Substitutions in a minibinder against a RelE/ParE family toxin

Our target is a RelE/ParE family toxin from a type II toxin-antitoxin system of Streptosporangiales. The site is mostly helical, with a short loop and a neighbouring strand, and it mixes hydrophobic side chains with charged ones, most of them acidic.

Here is the target: MVYIINRMFEIEMEPEVVTWLDTLTFAQYQRVMRNVDDYLVDRGDMLDGDHTKALRDGVRELRFHLEDTAWRITYWLPTGPGRLIVLLTVFQKVRNDAQPRDVERAANARRVCETSHTGPADHVYERSE

And here is our starting binder, 89 residues long: MSKSEVKDLLPFLLFKKLGGKSAEEPVDGGFFAQLYRAVRKFGDDIDKIVKRLKERHPEAFRRFLEKLGMSEEEFRRKLREVIEEVRSR

The binder's first helix lies against target F26, Q30 and R34. The loop that follows runs along target T23 to F26, and the second helix reaches from target D22 past Y29 and M33 to D37. Every structure and effect we discuss is a computed prediction, plausible but unverified by experiment. Each mutant is made from the running best and compared with it, beginning with the starting binder.

1. Swapped into the running best, the F31D change is predicted to impair binding severely. Binder F31, in the second helix, only grazes target D22, and with aspartate there the binder finds no reliable placement. A negative charge beside D22 may be repelled, and the ring may also support the binder's own fold. We keep F31.

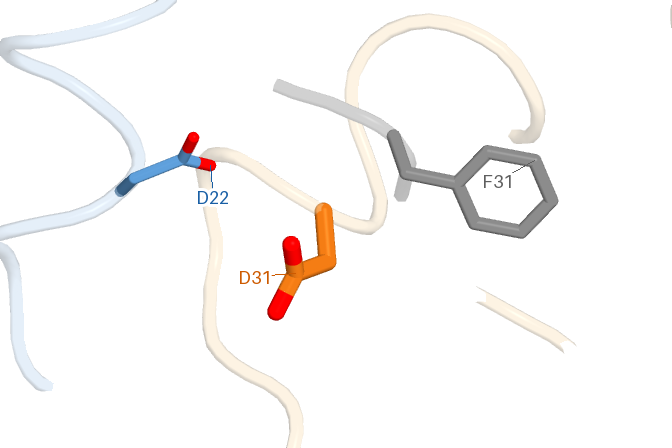
F31D laid onto the earlier pose near target D22, with the old side chain gray, the new one orange and the target's residues blue. Here and below, any dashes link polar atoms that lie close in one sampled model; the text goes by what most predictions agree on, which may be fewer bonds.

2. Incorporating M1K should leave affinity about where it is. Neither residue at the binder's amino terminus makes a lasting contact with the target. Elsewhere, binder K3 loses its salt bridge to target D42, and binder A33 its backbone hydrogen bond to target Y29, at no evident cost. The running best stays as it is.

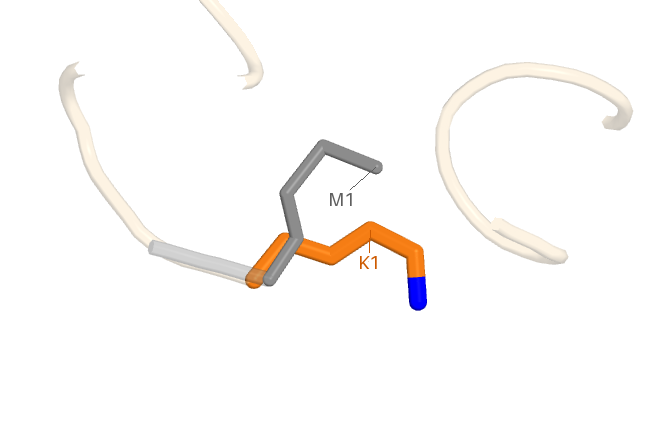
M1K, with no target residue near enough to be drawn.

3. The modelled interaction between the target and the A60L variant benefits. Alanine, in the binder's fourth helix, has no consistent partner on the target, whereas leucine reaches target V18. The longer hydrophobic side chain probably helps by burying nonpolar surface that alanine leaves open. We carry A60L forward.

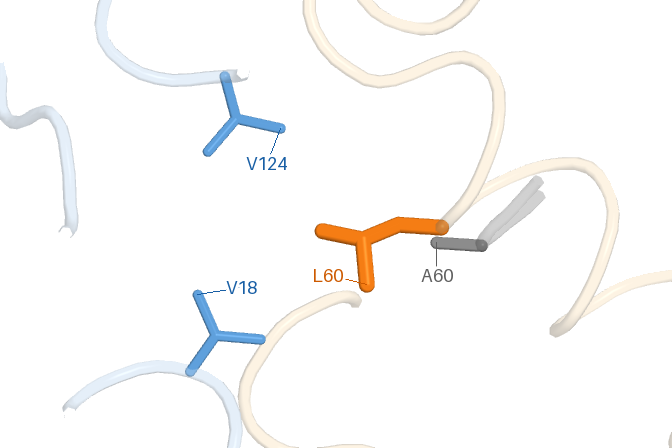
A60L with target V18 and V124.

4. Under the variant combining D8P, Y36F and R40E, interaction with the target is expected to be strongly disfavoured. Binder D8, in the first helix, forms a salt bridge with target R34 and a backbone hydrogen bond with Q30. In the second helix, binder Y36 and R40 meet target D37 through a hydrogen bond and a salt bridge respectively. The mutant has no convincing bound arrangement. Proline can disrupt a helix, phenylalanine lacks the hydroxyl, and glutamate sets acid against acid, but we cannot apportion the blame. None is kept.

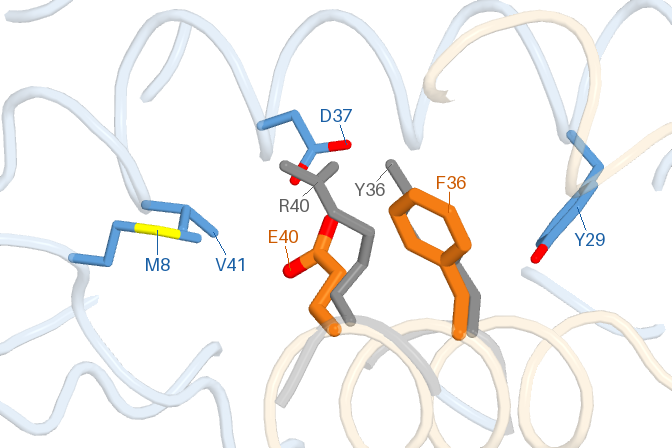
R40E and Y36F laid onto the earlier pose, with target M8, Y29, D37 and V41.

5. For the binder, F12W, F15M and R40S together make it bind the target far worse, according to the prediction. Binder F12 and F15, in the first helix, both rest against target F26, while binder R40 pairs with target D37. After the substitutions, the complex cannot be modelled with confidence. Disturbed packing around target F26 is one plausible cause, though no substitution is isolated here. We drop all three.

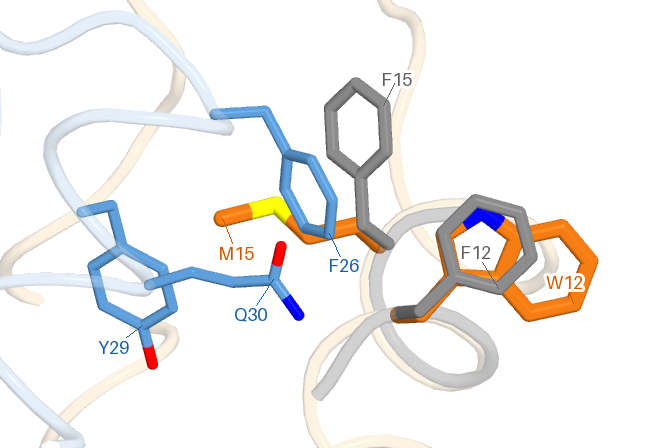
F12W and F15M with target F26, Y29 and Q30.

6. The form of the binder carrying F12Q, P26V and R40M is predicted to grip the target more tightly. Binder Q12 still lies against target F26. In the loop, binder V26 touches target L24 as well as proline's partner, T23. Binder M40 gives up the salt bridge to target D37 and merely brushes N6. Meanwhile, new hydrogen bonds join the backbones, from binder A23 to target F26 and A27, and from binder E25 to target F26. A better seated loop may explain the gain, although we cannot credit any one substitution. All three go forward, so neither F12 nor R40 is indispensable to the binder.

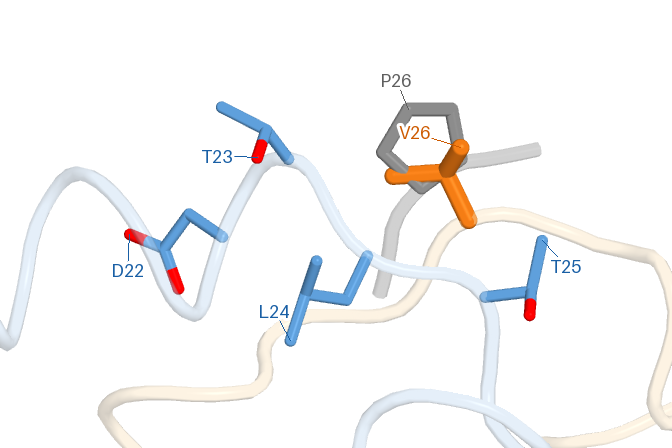
P26V with target D22, T23, L24 and T25.

7. Swapped into the running best, the F15E change greatly impairs computed binding. Binder F15 lays its ring against target F26, and the glutamate mutant settles into no dependable pose. A charged carboxylate is presumably a poor partner for that aromatic surface. We keep F15.

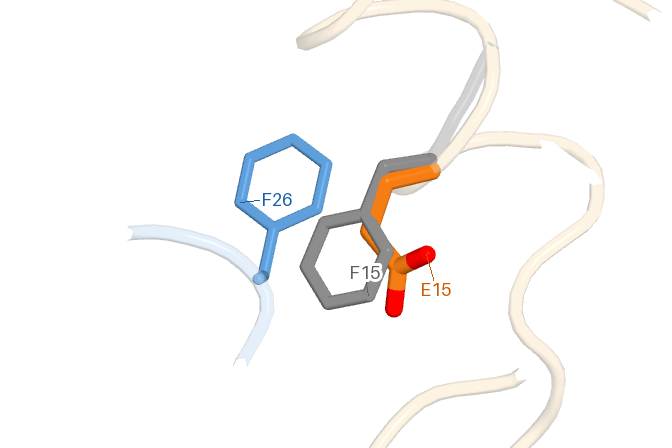
F15E with target F26.

8. Incorporating F31Y is expected to reduce affinity sharply. Where binder F31 grazes target D22, tyrosine grazes target Y125, and the binder shifts on the target. Such light contacts do not explain so large a loss. Since aspartate also fares badly, this position may tolerate polar groups poorly, even a single hydroxyl. F31 stays.

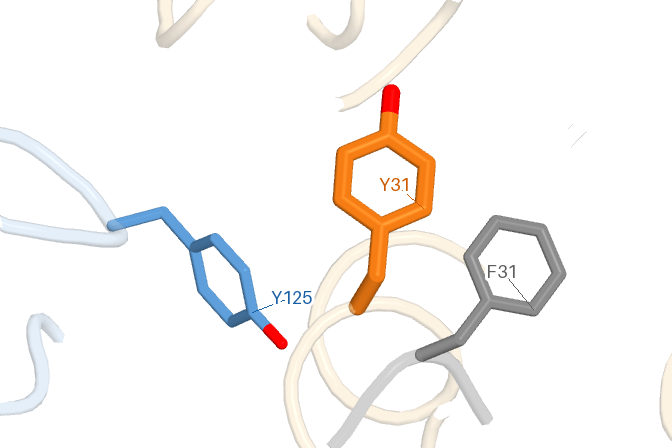
F31Y with target Y125.

9. The predicted interaction between the target and the V27W variant suffers badly. Binder V27, in the loop, shares a main-chain hydrogen bond with target L24 and nestles against target F26. With tryptophan, no trustworthy pose emerges. The large indole probably cannot fit where the two backbones run so close, and we keep valine.

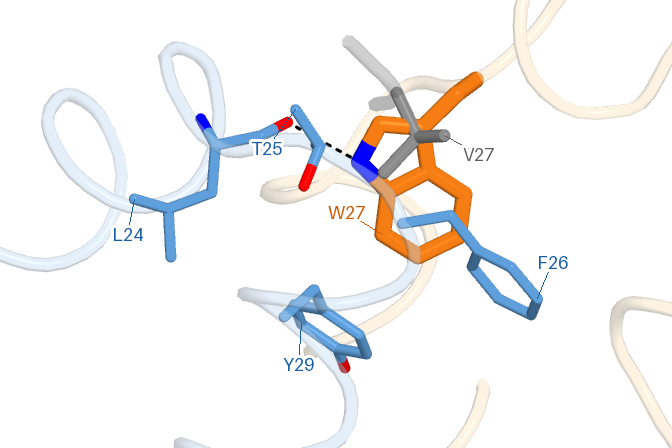
V27W with target L24, T25, F26 and Y29.

10. Under the E25K variant, interaction with the target is predicted to be disfavoured. Binder E25 bonds through its backbone to target F26, whereas lysine leans on target T23. Binder A23 also loses its backbone bonds to target F26 and A27. Binder V26 trades target T23 for Y29 and a backbone bond to L24, and binder R37 picks up target V41, but these gains apparently do not compensate. We retain E25.

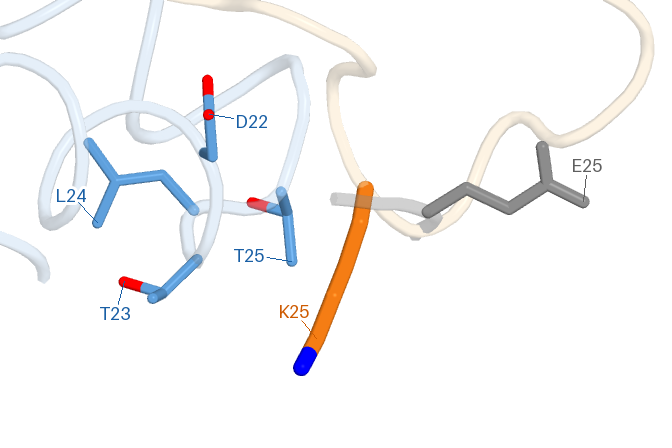
E25K, with the old binder laid onto the new pose, beside target D22, T23, L24 and T25.

11. As for V27L, it makes the binder bind the target far worse in the model. Leucine still touches target F26, but the backbone bond to target L24 disappears, as do those from binder A23 to target A27 and from binder E25 to target F26. Taken with tryptophan, this suggests that even a little extra bulk unseats the loop. Valine stays.

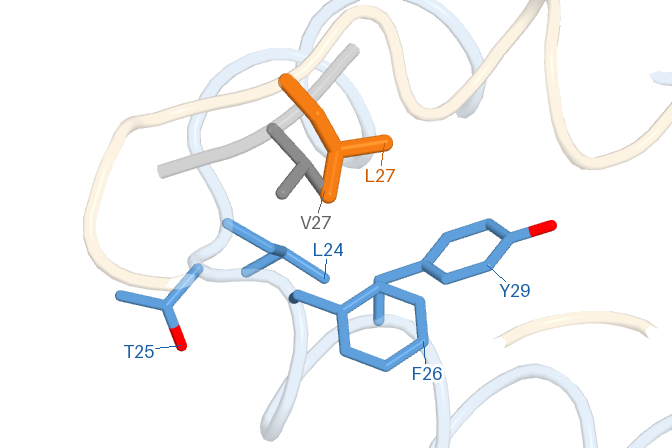
V27L with target L24, T25, F26 and Y29.

12. The F32P form of the binder is expected to grip the target much less tightly. Binder F32, early in the second helix, both packs against target Y29 and makes a backbone hydrogen bond with it. The proline mutant cannot be placed reliably. Proline removes the ring and the backbone amide hydrogen, and may distort the helix too. We leave it behind.

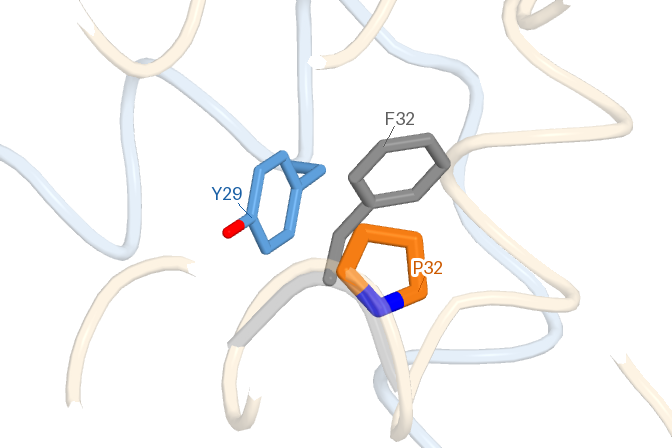
F32P laid onto the earlier pose, with target Y29.

13. Swapped into the running best, the F32I change is predicted to impair binding heavily. Isoleucine still contacts target Y29, and binder A33 now packs there too, but position 32 loses its backbone hydrogen bond. Binder K7 also moves off target R34. Hydrophobicity alone seems insufficient, and phenylalanine's flat shape may be what seats this helix. We keep F32.

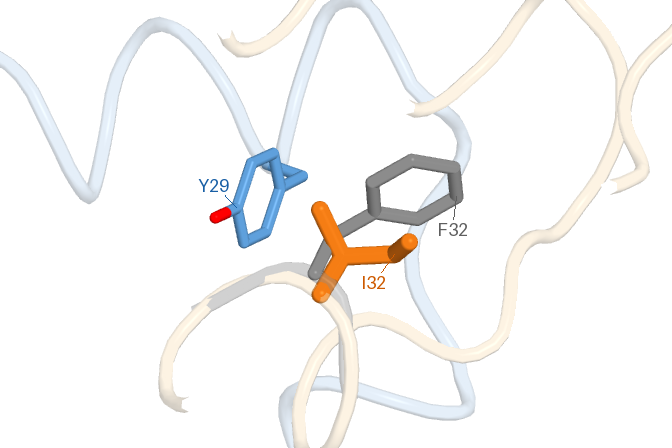
F32I with target Y29.

14. Incorporating E24K greatly reduces predicted affinity. This binder loop residue hardly meets the target, skimming its T25 as glutamate and its F26 as lysine. Yet the neighbours, binder A23 and E25, lose their backbone bonds to the target's F26 and A27 segment. The charge reversal may therefore act indirectly, by changing the shape the loop prefers. E24 remains.

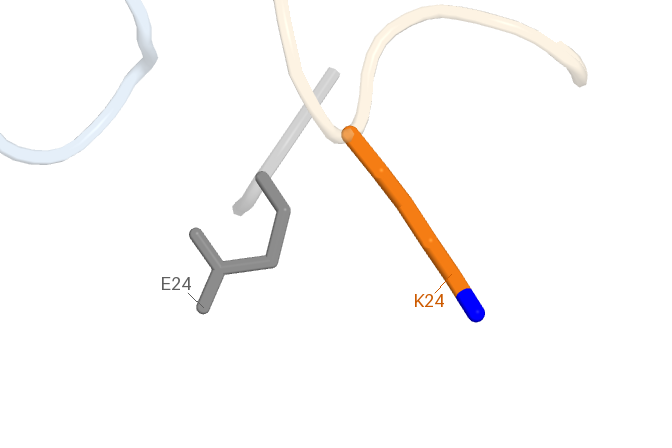
E24K, with the old binder laid onto the new pose and no target residue near enough to be drawn.

15. The computed interaction between the target and the F15L variant suffers greatly. Binder F15 packs against target F26, and leucine in its place yields no credible complex. Leucine is nonpolar, so charge need not be the whole story behind the glutamate result. This position seems to need the size or shape of the ring, which we keep.

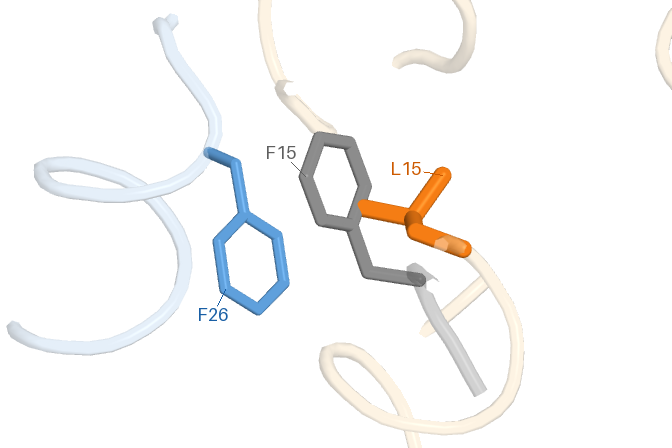
F15L laid onto the earlier pose, with target F26.

16. Under the R37L variant, interaction with the target is predicted to be favoured. Binder R37, in the second helix, touches target I11 and forms a salt bridge with target D37. Leucine surrenders that bridge, keeps I11 and adds target M33. Covering this hydrophobic patch is probably worth more than a charge pair that competes with water. We carry R37L forward.

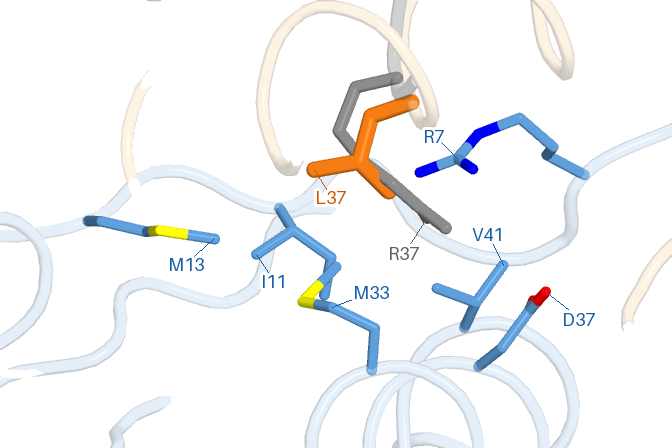
R37L with target R7, I11, M13, M33, D37 and V41.

That brings us to the best design overall, which carries F12Q, P26V, R37L, R40M and A60L. Its interface is confidently modelled, and it is predicted to bind far better than the starting binder.

Here is its sequence: MSKSEVKDLLPQLLFKKLGGKSAEEVVDGGFFAQLYLAVMKFGDDIDKIVKRLKERHPELFRRFLEKLGMSEEEFRRKLREVIEEVRSR

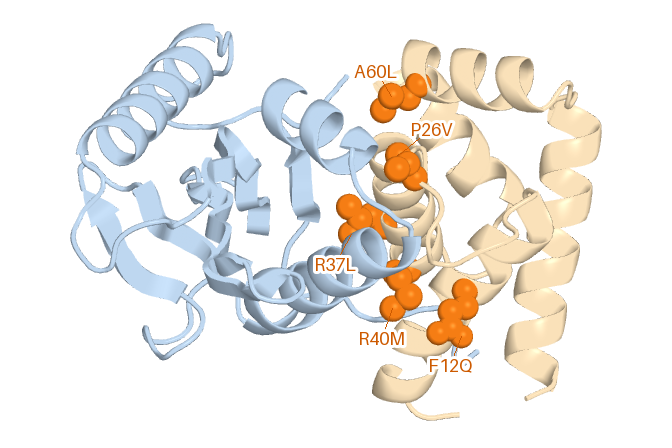
The whole final complex, with the target pale blue, the binder pale orange and the side chains that differ from the start as orange spheres.

So what does this target want? The predictions favour phenylalanine at binder positions 15 and 32, against target F26 and Y29, and at 31, perhaps for structural support. They favour leucine at binder 37, over target I11 and M33, and at binder 60, against target V18. They also favour a binder loop bonded backbone to backbone with target L24, F26 and A27, with a compact valine at binder 27 and glutamates at binder 24 and 25. Binder V26 belongs to that arrangement, though its benefit is seen only together with Q12 and M40.

Around this core, the best design keeps polar pairings: binder K7 with target D38 and D42, binder D8 with target R34, binder Y36 with target D37, and binder K41, R52 and R56 with the acidic strand bearing target E10 and E12. None of these is tested alone. Finally, the predictions argue against extra bulk at binder 27, lysine at 24 or 25, polar groups at 31, and giving up the rings at 15 or 32, even for another hydrophobic side chain.